The target is the small subunit of exodeoxyribonuclease 7 from Ignavibacteria: MAAKEEGFEYSLKRLQQIVETLEEGAVSLEDVMKMYEEGVELSKRCLMQLQQVELRLKKLSKEMNGRFQLSDEALKE

The starting design is a 79-residue minibinder: MSEEERRRRPVARPRREALRRRMVRVFKAVLRILASAKPRGMTPEEYERRRRRVYRAFDDLIEVLGEEGLEELLRELEE

The two are predicted to dock like this:
Amino acid sequence: MAAKEEGFEYSLKRLQQIVETLEEGAVSLEDVMKMYEEGVELSKRCLMQLQQVELRLKKLSKEMNGRFQLSDEALKE
Amino acid sequence: MSEEERRRRPVARPRREALRRRMVRVFKAVLRILASAKPRGMTPEEYERRRRRVYRAFDDLIEVLGEEGLEELLRELEE
């Protein structure tokens, strides 16, 4: 079984699940810190993924001067 | 700055804002739970340590997500 690369959409869904669980309030103190740290790690991974896409598009478009509709499609994964 | 202005900015900014909105909710919920758990046996030292960890991580993350986040984060990592 090949390892799957996690997409931004999957990470955002996981982050949303974390938000909802914490807001429900039925979470132990130990789980609260674990879930917070997971949320931070997910956010860092999402930022790195966005930066990866943005850097590739900057490289492609250094002649083009721009922001890109391509970055939105690349983030759909 | 209104939310409408943010949504009309380039595509990468809306995705950063989606992360930001979720992390703001996480941050608030965590602090609320820590405050509720404090009288239940957490030492003041442990409470303050966890609170500082939560706050520091959030400030760094929000500052990056909020404005020129991706390039600033890259710059700091290269240093």
């Amino acid at each position: 079984m090949a390892a799957k690369e996690e997409g931004f959409e999957y990470s955002l869904k996981r982050l949303q699940q974390i938000v909802e669980t914490l807001e429900e309030g039925a979470v132990s103190l130990e789980d609260v810190m674990k879930m917070y740290e997971e949320g931070v790690e997910l956010s860092k991974r999402c930022l790195m993924q966005l930066q990866q896409v943005e850097l590739r598009l900057k490289k492609l478009s250094k002649e083009m001067n721009g922001r890109f509709q391509l970055s939105d499609e690349a983030l759909k994964e | 700055m209104s939310e409408e202005e943010r949504r009309r900015r380039p595509v990468a900014r809306p995705r950063r804002e989606a992360l930001r909105r979720r992390m703001v909710r996480v941050f608030k919920a965590v602090l609320r739970i820590l405050a509720s758990a404090k009288p239940r046996g957490m030492t003041p030292e442990e409470y303050e340590r966890r609170r500082r960890r939560v706050y520091r991580a959030f400030d760094d993350l929000i500052e990056v997500l909020g404005e020129e986040g991706l390039e600033e984060l890259l710059r700091e990592l290269e240093e």

The site is a helical surface of the target, where hydrophobic residues such as L15, V19, L22, M33, Y36 and L47 are bordered by the acidic E23 and E37. The binder lies against it with two helices.

Every structure and binding outcome here is a computed prediction, with no experimental measurement behind it. Each variant is built on and compared with the reference, the best design up to that point. Residues belong to the binder unless marked as the target's.

## Variant 1

Does binding survive A12L/V64L intact?

Prediction: Yes, and it improves. In helix 1, A12 only grazes target E54, whereas leucine rests against target V53, E54 and L57. In helix 2, L64 keeps valine's contact with target L47 and adds target K44. Both longer side chains plausibly bury more nonpolar surface, though their shares cannot be separated. This variant becomes the reference.

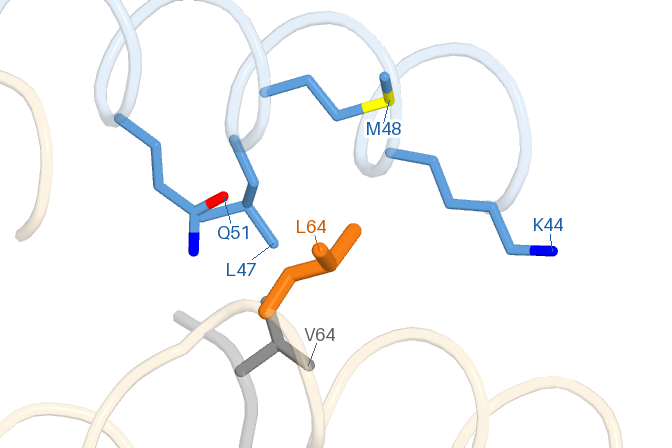
V64L near target K44, L47, M48 and Q51, with the old binder overlaid on the new pose (old side chain gray, new orange, target residues blue). The close-ups each come from a single predicted structure, whose polar contacts are dashed; a bond that most other predictions lack is treated as absent in the text.

## Variant 2

Where does L19S/A29I land relative to the reference?

Prediction: Far below it, with no reliable bound structure. In the reference, L19 of helix 1 nestles among target L12, S43, C46 and L47, and A29 lies against target L22 and E23. Small, polar serine may leave a hollow, while branched isoleucine may crowd a spot that fits alanine.

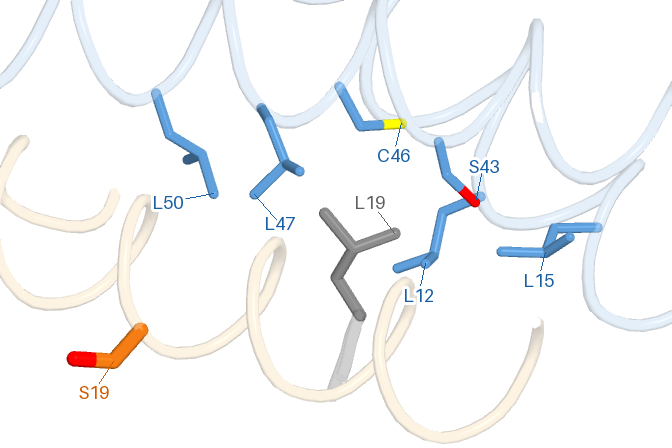
L19S overlaid on the earlier pose, near target L12, S43, C46 and L47.

## Variant 3

Is L12H/R16K expected to keep, gain or lose binding?

Prediction: It is likely to lose a great deal, and no dependable pose emerges. Histidine puts a polar ring where leucine covers target V53, E54 and L57. Lysine retains the charge with which R16 pairs with target E54, but has less reach. Either replacement could unsettle this part of helix 1.

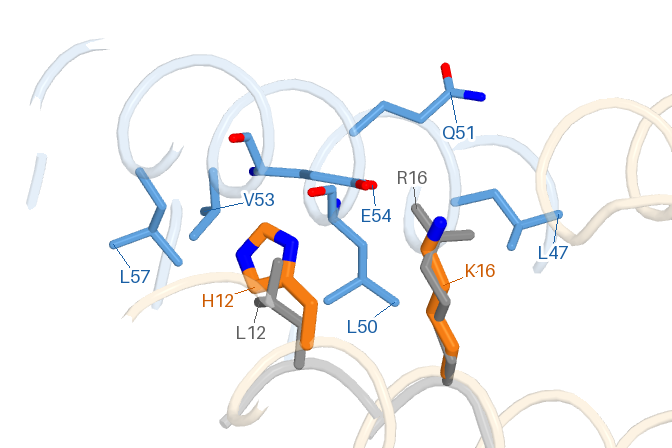
L12H/R16K overlaid on the earlier pose, near target L50, V53, E54 and L57.

## Variant 4

Is L34S/D60E tolerated without loss of affinity?

Prediction: No, affinity falls sharply, and the binder cannot be placed with confidence. L34 in helix 1 merely brushes target L29, while D60 in helix 2 forms a salt bridge with target K44, a role glutamate could in principle fill. These contacts hardly explain so large a loss, although serine might weaken the binder's own fold.

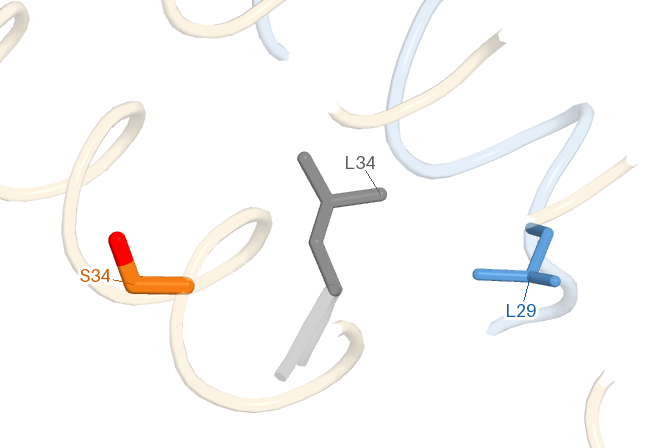
L34S overlaid on the earlier pose, beside target L29.

## Variant 5

Does P14A/R16Y reduce the binder's affinity for the target?

Prediction: No, affinity seems to increase. Y16 exchanges arginine's salt bridge to target E54 for a hydrogen bond and lays its ring against target L47 and L50. Nearby, L12 gains target L50, and R15 pairs with target E9. Position 14 has no lasting target contact before or after, but removing proline may steady helix 1, so either replacement could contribute. Both pass into the new reference.

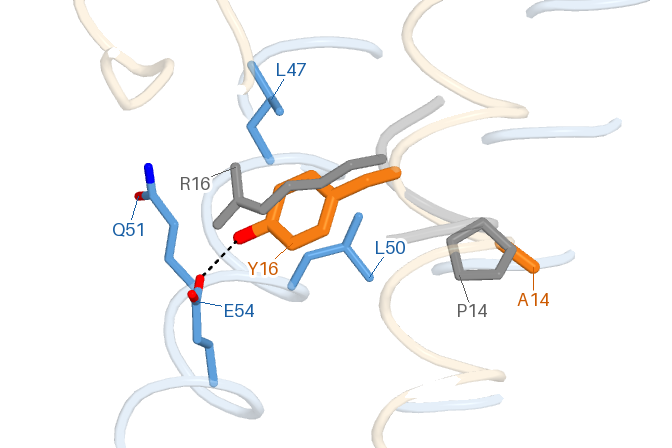
P14A/R16Y, with target L47, L50, Q51 and E54.

## Variant 6

Does binding survive Y16K/V26S intact?

Prediction: No, it weakens greatly. K16 forms a salt bridge with target E54 and still meets target L50, but gives up target L47. Farther along helix 1, valine sits against target V19 and Y36, which serine only skims. The charge pair apparently cannot make up for thinner hydrophobic contact at two places.

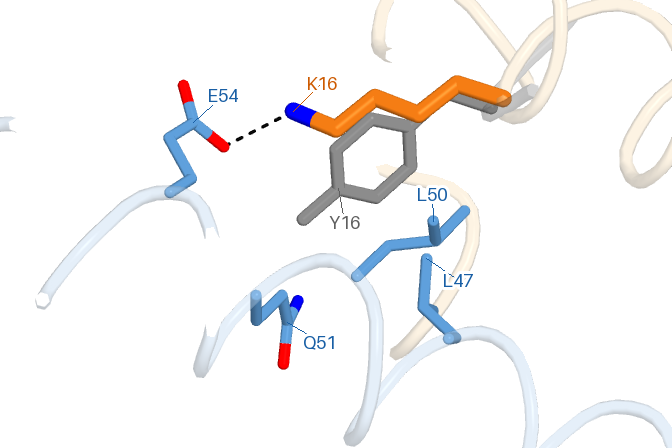
Y16K near target L47, L50, Q51 and E54.

## Variant 7

Where does L34F/V54L land relative to the reference?

Prediction: Far below it. F34 adds target M33 to its contact with target L29. In helix 2, L54 still touches target M33 and Y36 but lacks the backbone hydrogen bond that V54 has with the latter. M42, R53 and A57 each lose a contact too, suggesting that the added bulk pushes the surfaces out of register.

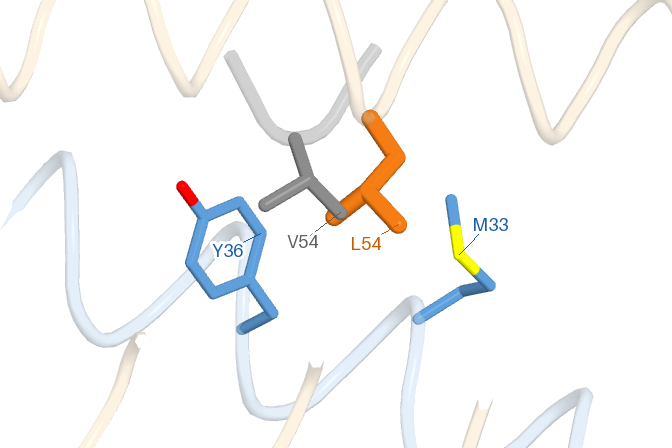
V54L beside target M33 and Y36.

## Variant 8

Should Y16F/R53S keep, gain or lose binding?

Prediction: It is likely to lose heavily. Phenylalanine stays against target L47 and L50, but without a hydroxyl it cannot hydrogen bond to target E54. In helix 2, serine gives up arginine's salt bridge with target E37 and most of its contact with target M33. Two polar links vanish together, so the cost of each is unclear.

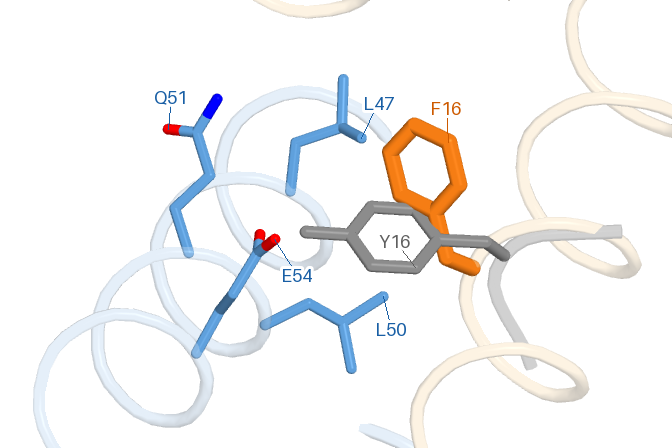
Y16F near target L47, L50, Q51 and E54.

## Variant 9

Is R25E/L64F tolerated without loss of affinity?

Prediction: No, much affinity is lost. E25 in helix 1 still touches target V19, but an acid now stands where arginine paired with target E23, probably causing repulsion. F64 keeps target L47 and reaches target M48, while losing target K44 and a backbone hydrogen bond with target Q51. The salt bridge between R15 and target E9 also disappears.

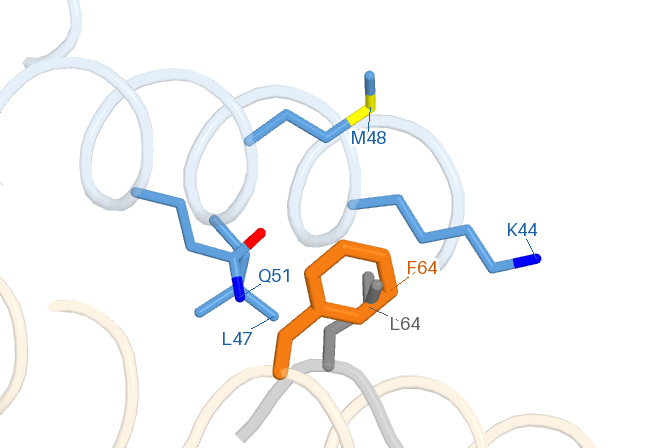
L64F near target K44, L47, M48 and Q51.

## Variant 10

Does E5I/L64W reduce the binder's affinity?

Prediction: Yes, affinity seems to decrease. Early in helix 1, isoleucine trades glutamate's hydrogen bond to target S61 for contact with target L57. Like phenylalanine, W64 picks up target M48 at the expense of target K44 and the backbone bond with target Q51. Y16 also loses its bond to target E54. The new nonpolar contacts apparently do not offset these losses.

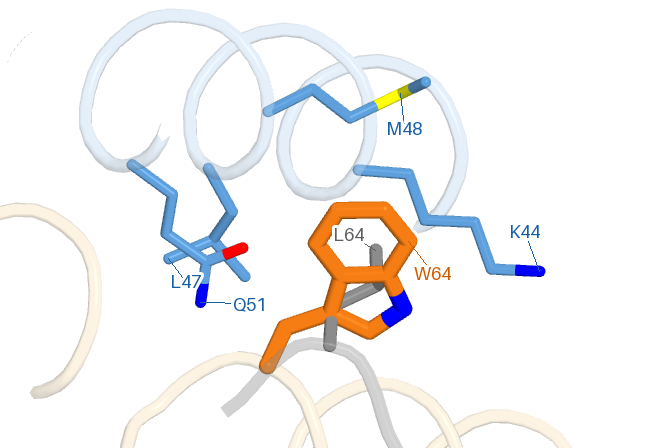
L64W near target K44, L47, M48 and Q51.

## Variant 11

Does binding survive E5K/R25Q intact?

Prediction: No, it weakens. K5 loses the hydrogen bond to target S61 and finds no stable partner. Neutral Q25 stays on target V19 but cannot form the salt bridge with target E23. R22 and V26 also slip off target V19, which suggests a looser seat for helix 1.

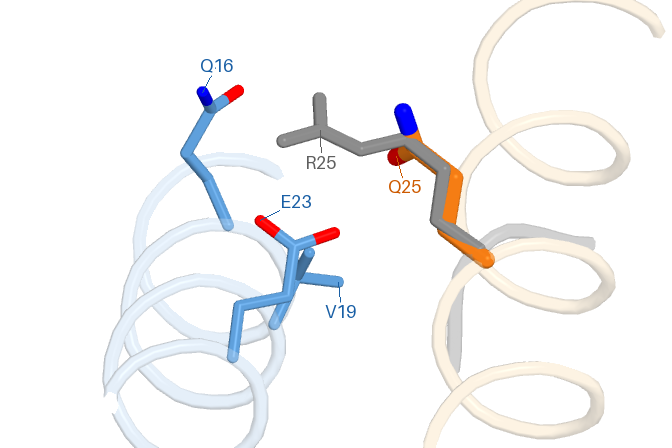
R25Q near target Q16, V19 and E23.

## Variant 12

Where does E5S/L61A land relative to the reference?

Prediction: Far below it, without a trustworthy pose. In the reference, L61 of helix 2 covers target V40, S43 and K44, and alanine is probably too small to fill that space. Serine may likewise be too short to preserve the bond between E5 and target S61.

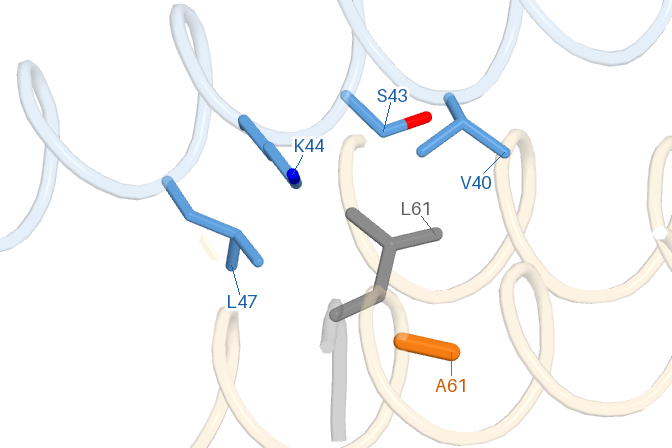
L61A overlaid on the earlier pose, near target V40, S43, K44 and L47.

## Variant 13

Is R15Y/M42N likely to keep, gain or lose binding?

Prediction: A large loss is likely, and no convincing complex forms. R15 lies along target F8 and L50 while pairing with target E9, and tyrosine lacks the charge for that pairing. In the loop between the helices, polar asparagine is presumably a poorer partner than methionine for target L29.

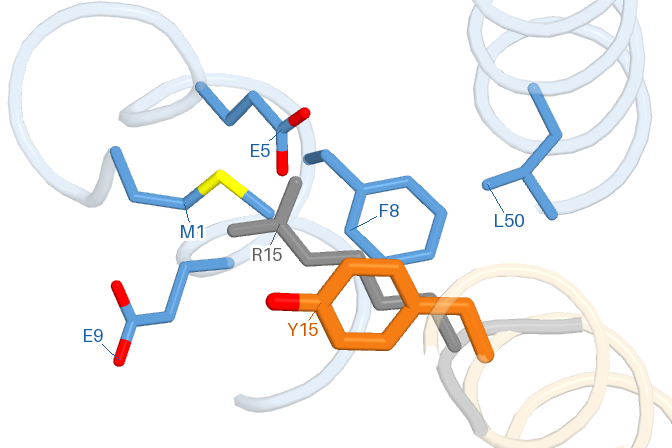
R15Y near target F8, E9 and L50.

## Variant 14

Is R25K/L61Y tolerated without loss of affinity?

Prediction: No, affinity drops. K25 keeps the positive charge and the contact with target V19, yet loses the salt bridge with target E23, hinting that arginine's reach matters. Y61 keeps target S43 but shifts from target V40 and K44 to target L47, perhaps because its ring fits poorly in leucine's place.

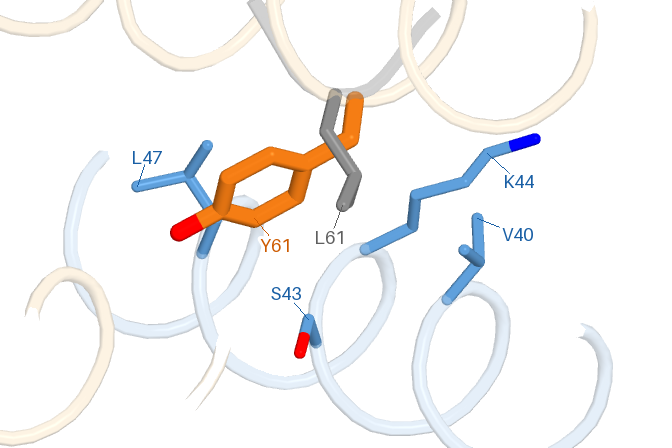
L61Y near target V40, S43, K44 and L47.

## Variant 15

Does R15K/A57V reduce the binder's affinity?

Prediction: Yes, affinity seems to decrease. K15 preserves arginine's contacts with target F8, E9 and L50, including the salt bridge. In helix 2, V57 keeps target Y36 but loses target V40 despite being larger than alanine. A tight space there is a possible cause, though a cost from lysine cannot be excluded.

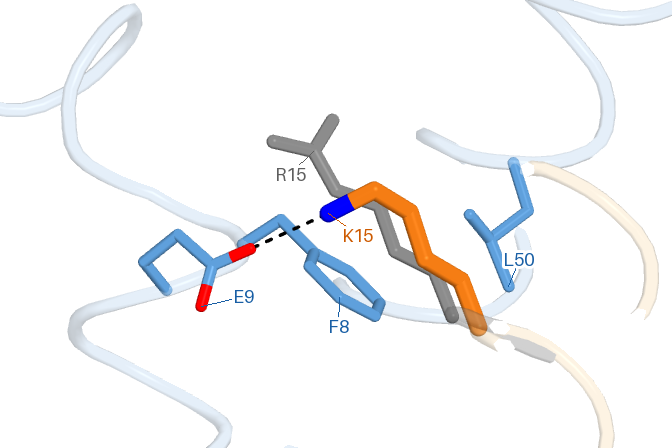
R15K near target F8, E9 and L50.

## Variant 16

Does binding survive R53E/L65Q intact?

Prediction: No, it weakens severely, leaving the bound arrangement uncertain. R53 rests on target M33 and pairs with target E37, which glutamate would probably repel. In the loop after helix 2, glutamine puts a polar group where leucine shields target L47. Both are plausible mismatches.

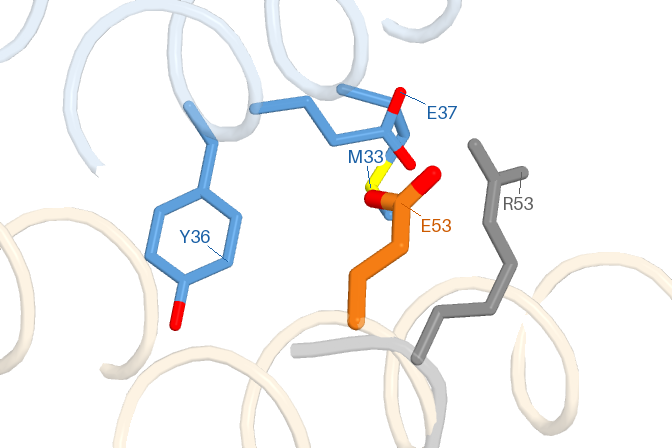
R53E overlaid on the earlier pose, near target M33, Y36 and E37.

## Variant 17

Where does R50L/F58M land relative to the reference?

Prediction: Below it. In helix 2, L50 meets target L29 and M33 just as arginine does. F58 has a backbone hydrogen bond with target Y36, whereas M58 scarcely reaches that residue. Losing the rigid ring may loosen this region, although the two replacements are not tested apart.

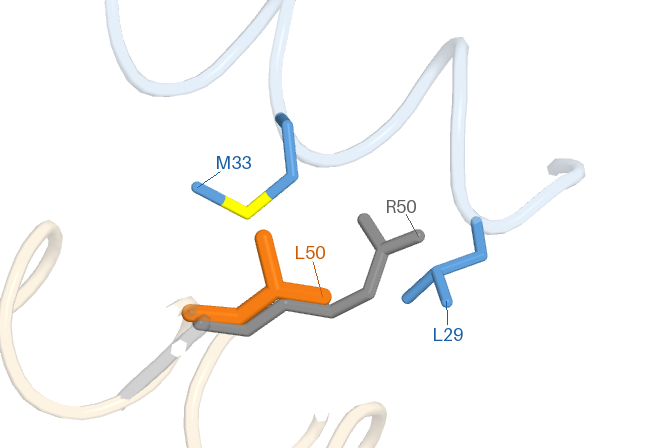
R50L beside target L29 and M33.

## Variant 18

Would E4S/A57S keep, gain or lose binding?

Prediction: It is likely to lose a great deal. E4, near the start of helix 1, only grazes target L60, and serine makes no lasting contact. S57 retains target Y36 and V40, but burying a hydroxyl against them may be costly. L64 loses its backbone bond with target Q51, and L65 leaves target L47. The small local changes only partly explain the outcome.

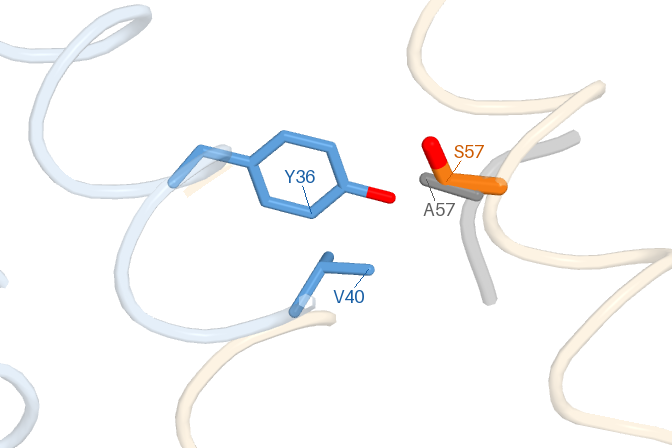
A57S beside target Y36 and V40.

## Variant 19

Is V26L/R50L tolerated without loss of affinity?

Prediction: Yes, and affinity even improves. L26 keeps valine's contacts with target V19 and Y36 and extends to target G39 and V40. L50 again lies against target L29 and M33, a nonpolar pair that should suit leucine. A few contacts elsewhere lapse, including L12 with target V53. Fuller packing at position 26 is an appealing explanation, but R50L may contribute too. This variant becomes the reference.

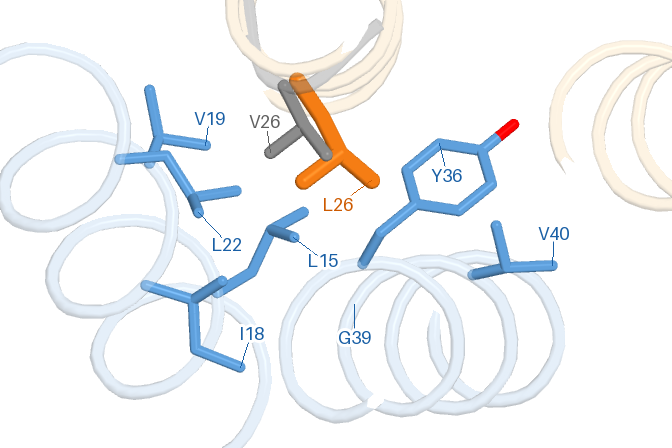
V26L near target V19, L22, Y36, G39 and V40.

## What the predictions favor

The best design overall carries A12L/P14A/R16Y/V26L/R50L/V64L. It has a confidently modelled interface and is predicted to bind far better than the starting design.

Its sequence is: MSEEERRRRPVLRARYEALRRRMVRLFKAVLRILASAKPRGMTPEEYERLRRRVYRAFDDLIELLGEEGLEELLRELEE

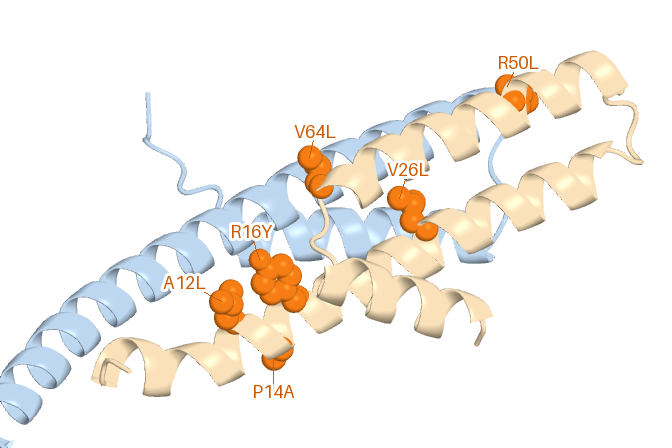
The final complex, with the target pale blue, the binder pale orange and side chains that differ from the start as orange spheres.

Because replacements come in pairs, preferences at single positions are inferences. The predictions favor a hydrophobic interface built largely from leucine. In helix 1, L12 covers target L50 and E54, L19 sits by target C46 and L47, and L26 spans target V19, Y36 and V40. Across helix 2 and its flanking loops, M42 and L50 meet target L29, L61 covers target V40, and L64 and L65 share target L47. Tight spots appear to suit compact side chains: A29 by target L22, and V54 and A57 by target Y36.

Around this core, the predictions favor arginine at positions 15, 25 and 53, facing target E9, E23 and E37, and glutamate at position 5 for target S61. Tyrosine suits position 16, combining a ring for target L47 and L50 with a hydroxyl for target E54. The changes to avoid appear to be acids opposite the target's glutamates, small or polar side chains in the hydrophobic core, extra bulk at positions 29, 54 and 57, and aromatic rings at positions 61 and 64.